Client: The binder covers a largely nonpolar patch of helices and the nearby N-terminal segment on an OsmC family protein from Sulfuriferula.

The target is: MMNFPYQYQASVTANQVGEVILHSEGLADIASAAPKDFGGPGDRWSPETLLVAALGDCYILTFRAVATAMKINWVAIECNVQGTLARVEGKTRFTEFVMHIQLKVPAEADEDRTRLVLQKAEAGCFVSNSLSAQIRFESEILSE

The starting minibinder, our first baseline, is: STPAEKRQYRQANFMVIVLLVQGNPLSEEDTEGFMEFLKEVDRDVLREFLQGLQDNRGRVPEKYKGRVDRLIARVKELLQ

In silico complex, binder last:
């Protein structure tokens, strides 16, 4: 279980028309299409929204693990991710992601230790570490 | 512990190893608190953690291998 490397697999299929289907063993299938900006229907996931969602998902899961290890109490977390798709030197790619984190904590929370959990989560997130685009983290701690 | 609590323990244990391998471990003080937390962790999860520490020790930067060895010793003590 804790023996690198780990491997992950997905099968991704489509017919000439209709949705792209994402499949991985043991998981519910996900329908995908181009985003509305690129002619898609706008009512389902796209490669772009899946990528920004993966960043937020990875961060939250990492945050929870670190918080548990450091025995930090918290109430709720939200991560809003914005990815910028731009043309650079004739190519289109993601150039930046901004991770907007709002963390709600009990009124008695140790803010310094809580910020350390957030910082460790930034370092520990595998998905963000795997991307060439710049990733900025902006966090706010809100007392309950 | 409930199945959900055991999953959380596994995830916390996993992240401790990840941070060690990355050269960004918990502070000495937080490591001691984590060792105290391990007293609450189920025996089967502790055995998994021990195996993970042993399997990954070689990937941990040299300056932090002493911390890995302290964690190994602590888990072995708890499993006695």
């Amino acid at each position: 279980m804790m023996n690198f490397p780990y491997q992950y697999q997905a099968s991704v299929t489509a017919n000439q028309v209709g949705e792209v289907i994402l499949h991985s063993e043991g998981l519910a299938d996900i329908a995908s299409a181009a985003p509305k900006d690129f002619g898609g229907p706008g009512d389902r996931w796209s490669p772009e929204t899946l990528l920004v969602a993966a960043l937020g998902d990875c961060y939250i899961l990492t945050f929870r693990a670190v918080a548990t290890a450091m025995k930090i109490n918290w109430v709720a977390i939200e991560c809003n991710v914005q990815g910028t798709l731009a043309r650079v030197e004739g190519k289109t790619r993601f150039t930046e992601f901004v991770m907007h984190i709002q963390l709600k904590v009990p009124a008695e929370a140790d803010e310094d230790r809580t910020r350390l959990v957030l910082q460790k989560a930034e370092a520990g997130c595998f998905v963000s570490n795997s991307l060439s685009a710049q990733i900025r983290f902006e966090s706010e701690i809100l007392s309950e | 512990s409930t199945p959900a609590e055991k999953r959380q323990y596994r995830q916390a244990n996993f992240m401790v190893i990840v941070l060690l391998v990355q050269g960004n471990p918990l502070s000495e003080e937080d490591t001691e608190g984590f060792m105290e937390f391990l007293k609450e962790v189920d025996r089967d999860v502790l055995r998994e953690f021990l195996q993970g520490l042993q399997d990954n020790r070689g990937r941990v930067p040299e300056k932090y291998k002493g911390r890995v060895d302290r964690l190994i010793a602590r888990v072995k003590e708890l499993l006695q």

Consultant: All structures and outcomes here are computed, with nothing measured in a lab.

Client: Binder Arg10 touches target Met1, Val18 touches target Phe126, and Pro25's backbone hydrogen-bonds to target Lys120. Tighter or looser predicted binding after Arg10 to Gln, Val18 to Glu and Pro25 to Glu?

Consultant: Much looser, with no reliable pose predicted. Burying a charge against target Phe126 may be costly, though the mutations aren't separated.

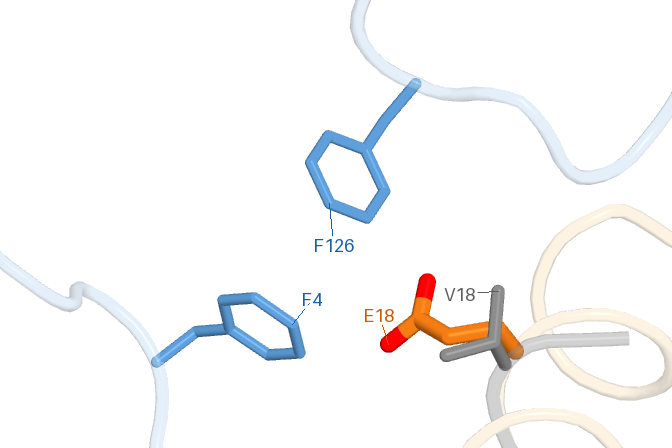
Val18 to Glu near target Phe4 and Phe126, with the old side chain gray, the new orange and target residues blue. In every panel, a dashed line is a polar contact in that particular model; the text goes by what most predictions agree on, which may be fewer bonds.

Client: Binder Ala12 rests on target Thr68 and Ala69, Leu19 grazes target Val66, Lys120 and Gly124, and Glu48 grazes target Met1. What's the verdict on Ala12 to Leu, Leu19 to Ile and Glu48 to Asp?

Consultant: Unfavorable: weaker predicted binding. The placement is uncertain, but leucine may be too bulky for position 12.

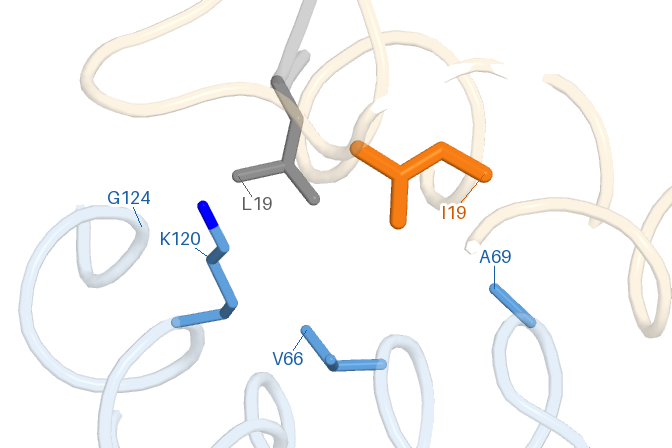
Leu19 to Ile near target Val66, Lys120 and Gly124.

Client: Binder Arg59 contacts target Phe4 and hydrogen-bonds to its backbone. Is Arg59 to Glu, with Arg10 to Ala, predicted to strengthen or weaken binding?

Consultant: Neither. Both positions lose steady contact while binder Gln8 reaches target Arg64, so these arginines seem dispensable.

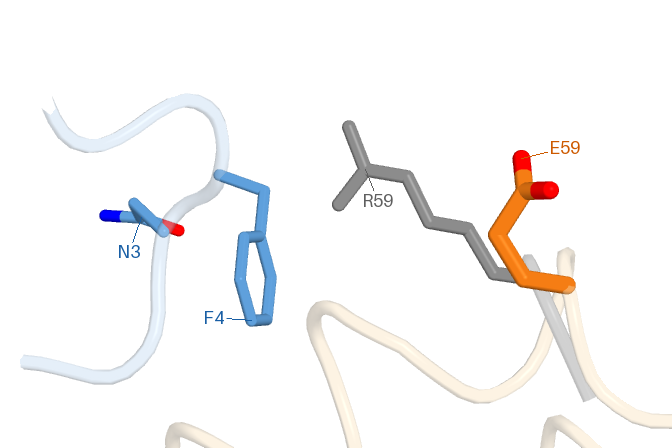
Arg59 to Glu near target Asn3 and Phe4.

Client: Binder Met35, in helix 2, has no lasting target contact. What does Met35 to Leu do to affinity?

Consultant: It raises predicted affinity, making this design the baseline. Leu35 also stays off the target, but target Thr68 trades its contact with binder Phe37 for a hydrogen bond with binder Gln8. Perhaps leucine settles the binder's helices.

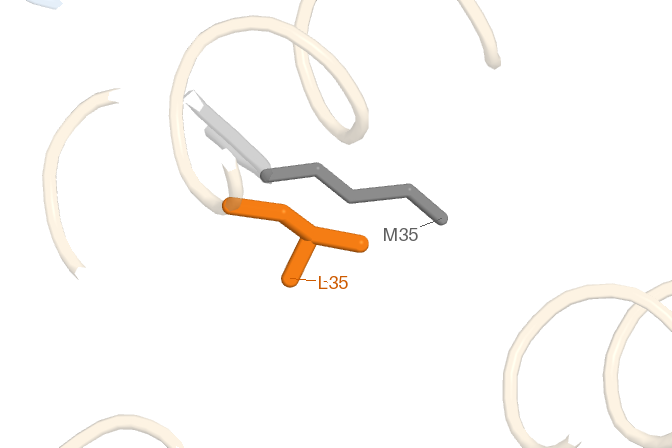
Met35 to Leu, with no target residue close enough to draw.

Client: Tighter or looser after Ala12 to Gly, where alanine meets target Thr68 and Ala69?

Consultant: Far looser, as modelled. Glycine only skims those residues and target Ala65, and binder Asp30 slips off target Met70. Losing the methyl probably costs both packing and helix stability.

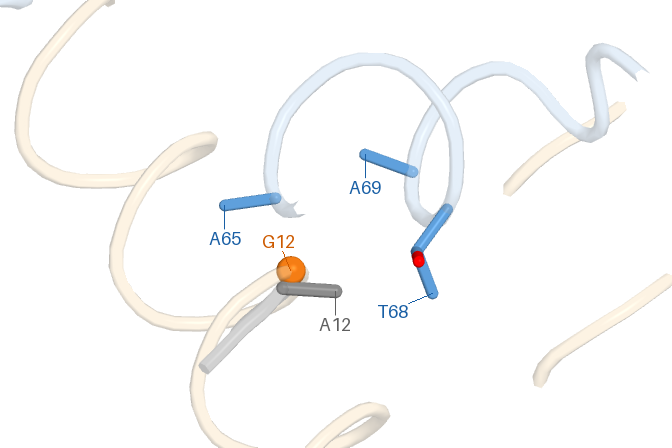
Ala12 to Gly near target Ala65, Thr68 and Ala69.

Client: Binder Asp30 touches target Met70 and forms a salt bridge with target Arg113, while Gly33 brushes target Lys71. What's the verdict on Arg10 to Phe, Asp30 to Val and Gly33 to Ser?

Consultant: Unfavorable: weaker computed binding. Phe10 finds no steady partner and Ser33 still brushes Lys71. Val30 keeps Met70 but loses the salt bridge, a plausible cause.

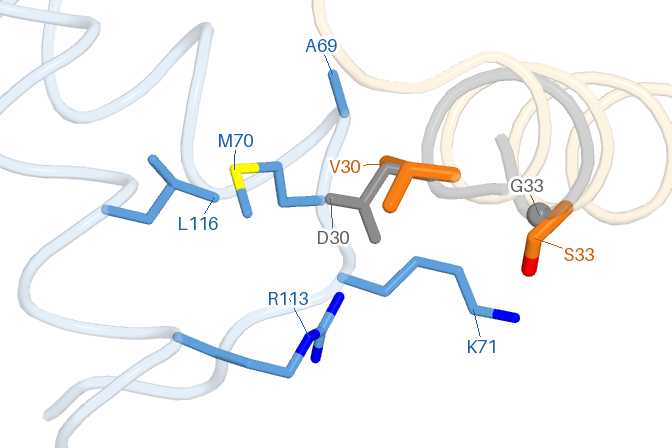
Asp30 to Val and Gly33 to Ser near target Met70, Lys71 and Arg113.

Client: Binder Asn13 contacts target Met1, Gln22 skims target Ala123, Gly124 and Asn129, and Val75 lacks steady contact. Should Asn13 to Leu, Gln22 to Asp and Val75 to Ala strengthen or weaken binding?

Consultant: Neither; predicted binding stays about the same. Leu13 keeps Met1 and Asp22 skims only Ala123. Binder Phe14 and Ile17 gain packing near the target's N-terminus, possibly offsetting the loss of Gln8's hydrogen bond.

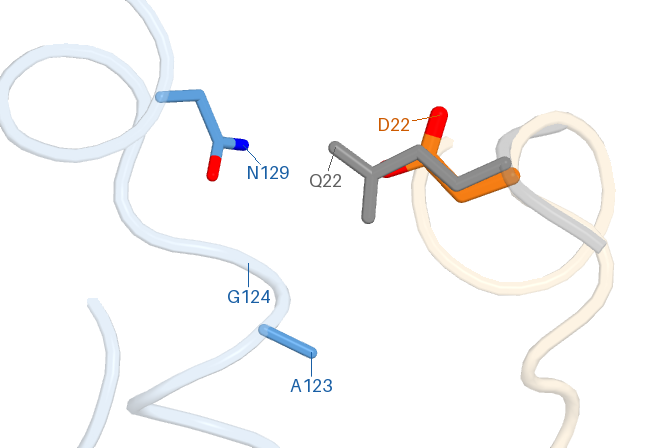
Gln22 to Asp near target Ala123, Gly124 and Asn129.

Client: Binder Phe14 nestles among target Met2, Phe4 and Phe126, and Leu19 now leans on target Lys120. What do Phe14 to Val and Leu19 to Pro do to affinity?

Consultant: They lower predicted affinity. Val14 keeps only Met2, Pro19 loses contact, and binder Asn24 loses its backbone hydrogen bond to Lys120. Proline probably distorts helix 1, and valine fills less space.

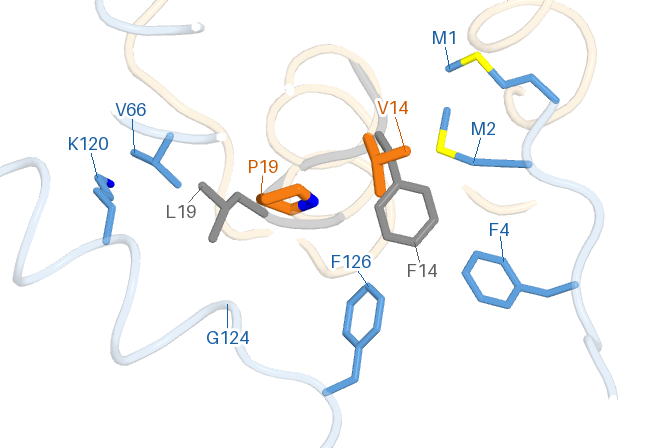
Phe14 to Val and Leu19 to Pro near target Met2, Phe4, Lys120 and Phe126.

Client: Tighter or looser after Gln22 to Asp alone, given glutamine's light touch on target Ala123, Gly124 and Asn129?

Consultant: Much looser in the prediction, with no dependable placement. Those faint contacts don't explain it, and the same mutation was tolerated in combination.

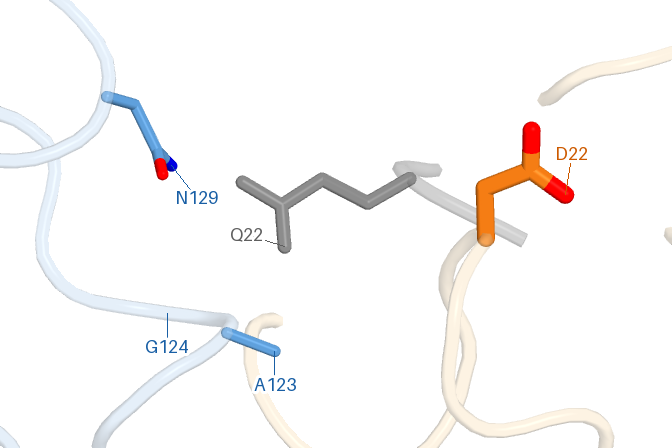
Gln22 to Asp, laid onto the earlier design's pose, near target Ala123, Gly124 and Asn129.

Client: Binder Asn24 hydrogen-bonds to target Lys120 through both backbone and side chain. What's the verdict on Asn24 to Glu with Phe14 to Ala and Gln22 to Asp?

Consultant: Unfavorable: weaker binding is expected. Glu24 retains only the backbone bond and touches target Ala123, while Ala14 reaches only target Met2. Any of the three mutations could contribute.

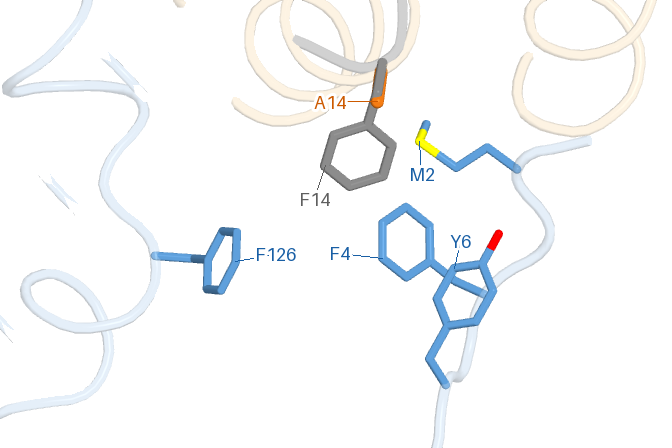
Phe14 to Ala near target Met2, Phe4 and Phe126.

Client: Binder Leu19 and Leu26 touch target Lys120, Leu26 also meets target Met70, and Phe34 covers target Ala69. Should Leu19 to Phe, Leu26 to Ser and Phe34 to Met strengthen or weaken binding?

Consultant: They're predicted to weaken it greatly, leaving no trustworthy pose. Crowding at 19 or lost nonpolar packing at 26 might be responsible.

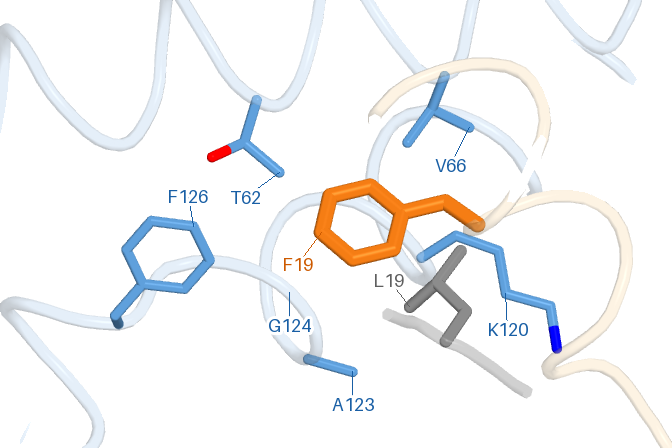
Leu19 to Phe, laid onto the earlier design's pose, near target Val66, Lys120 and Ala123.

Client: What does Arg59 to Phe do to affinity, given arginine's hydrogen bond to the backbone of target Phe4?

Consultant: Nothing meaningful; modelled affinity holds steady. Phe59 makes no lasting contact, while binder Met15 reaches target Gly124 and Leu19 reaches target Ala123. That hydrogen bond again looks optional.

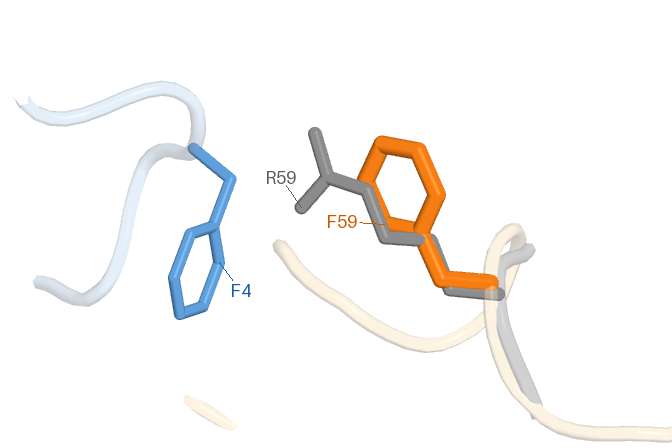
Arg59 to Phe near target Phe4.

Client: Binder Leu19 meets target Lys120, Asp30 target Met70 and Arg113, and Phe34 target Ala69. Tighter or looser after Leu19 to Arg, Asp30 to Asn and Phe34 to Leu?

Consultant: Far looser, by prediction, and the pose is unresolved. Adding positive charge near Lys120 and removing negative charge near Arg113 probably suits this basic patch poorly.

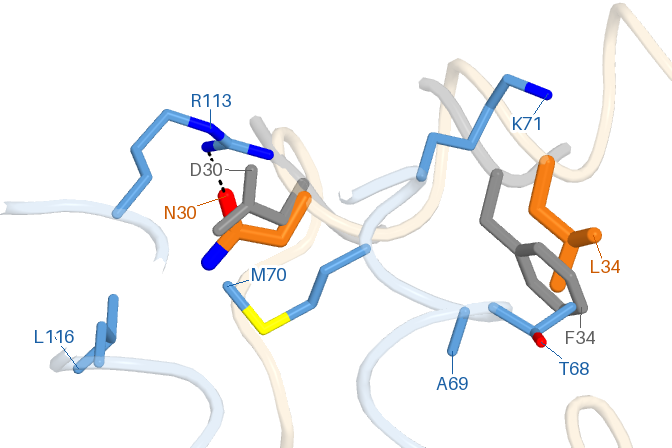
Asp30 to Asn and Phe34 to Leu near target Ala69, Met70 and Arg113.

Client: Binder Leu26, in the loop, lies against target Met70 and Lys120. What's the verdict on Leu26 to Met?

Consultant: Indifferent: no real predicted change. Methionine contacts target Ala69 and Met70, apparently an adequate nonpolar substitute.

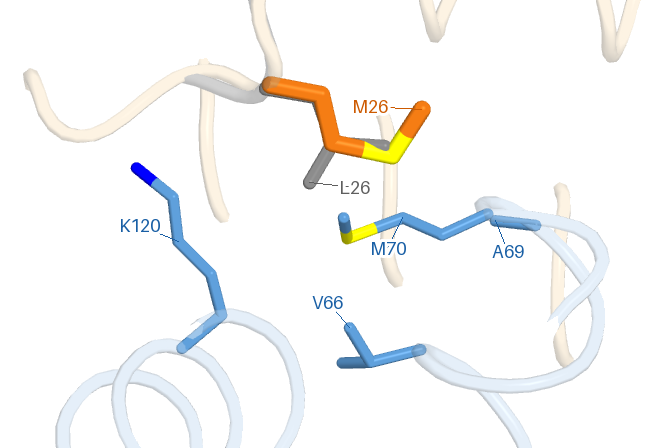
Leu26 to Met near target Ala69, Met70 and Lys120.

Client: Is Phe34 to His, at the contact with target Ala69, predicted to strengthen or weaken binding?

Consultant: Neither. Histidine keeps that contact, suggesting a more polar ring can serve here.

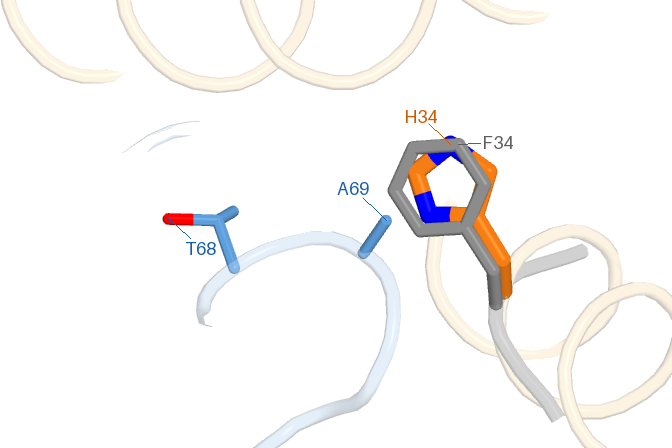
Phe34 to His near target Thr68 and Ala69.

Client: Binder Phe14 touches target Met2, Phe4 and Phe126, Ile17 target Met2, and Phe37 target Lys71. What do Phe14 to Leu, Ile17 to Val and Phe37 to Leu do to affinity?

Consultant: They raise predicted affinity, and this design becomes the baseline. Leu14 contacts Phe4, and Val17 and Leu37 keep their partners. Binder Met15 gains target Gly124 and Leu19 gains target Ala123. Smaller nonpolar side chains may seat better, although those gains also appear in designs that don't improve.

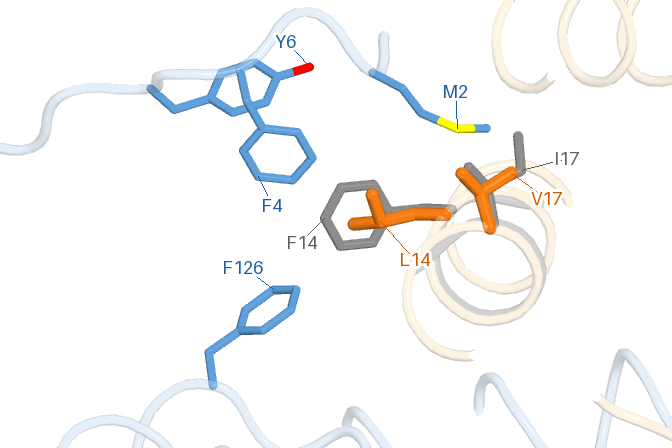
Phe14 to Leu and Ile17 to Val near target Met2, Phe4 and Phe126.

Client: Binder Asn13 now grazes target Met2, and Phe49 has no stable target contact. Tighter or looser after Asn13 to Ala and Phe49 to Met?

Consultant: Tighter, as computed, so both join the baseline. Neither new residue holds the target, but binder Ala12 gains target Ala65 while Met15 loses target Phe126. Alanine may stabilize helix 1, or methionine may adjust the binder's internal packing.

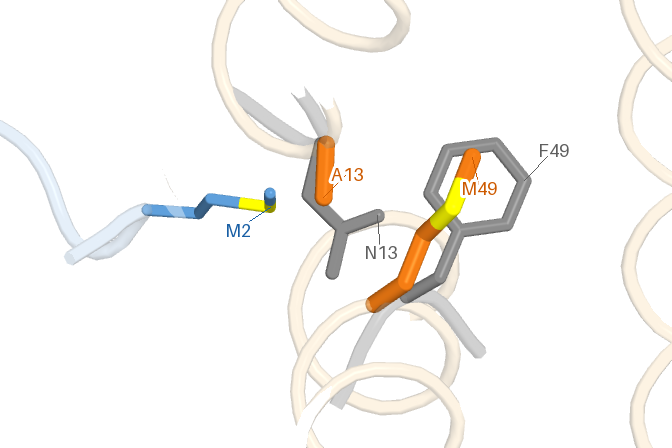
Asn13 to Ala and Phe49 to Met, with target Met2.

Client: Which design comes out best?

Consultant: That one, carrying Asn13 to Ala, Phe14 to Leu, Ile17 to Val, Met35 to Leu, Phe37 to Leu and Phe49 to Met. Its predicted binding is far better than the start's, with a confidently modelled interface.

Its sequence is: STPAEKRQYRQAALMVVVLLVQGNPLSEEDTEGFLELLKEVDRDVLREMLQGLQDNRGRVPEKYKGRVDRLIARVKELLQ

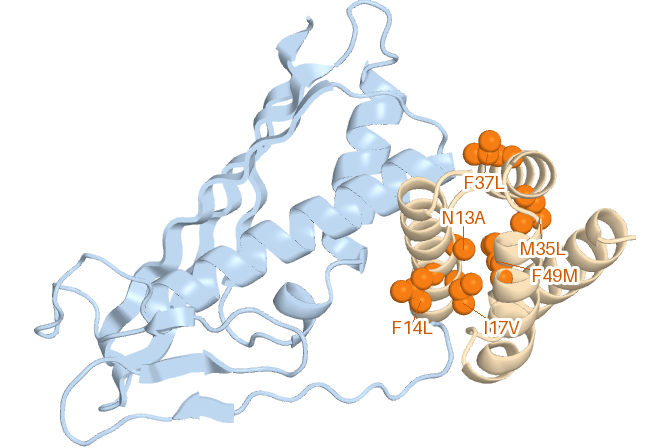
The final complex, target pale blue and binder pale orange, with side chains that differ from the start as orange spheres.

Client: What does this target want from a binder?

Consultant: The predictions favor a nonpolar face on helix 1. Binder Ala12 fits against target Ala65, Thr68 and Ala69, Met15 against target Thr62, Ala65 and Gly124, Val18 against target Phe126, and Leu19 against target Lys120 and Ala123. Modest aliphatic side chains at binder positions 14 and 17 cover the target's N-terminal methionines.

Beyond that helix, they favor hydrogen bonds from binder Asn24 and the Pro25 backbone to target Lys120, and binder Asp30 paired with target Arg113. Binder position 26 accepts leucine or methionine, and 34 phenylalanine or histidine. Leucine at 35 helps without direct contact, while the arginines at 10 and 59 look replaceable.

They disfavor glycine at 12 and, on its own, aspartate at 22. With less certainty, because the mutations come in groups, they also argue against bulk at 12, alanine or valine at 14, charge at 18, replacing Leu19, serine at 26 and losing the acid at 30.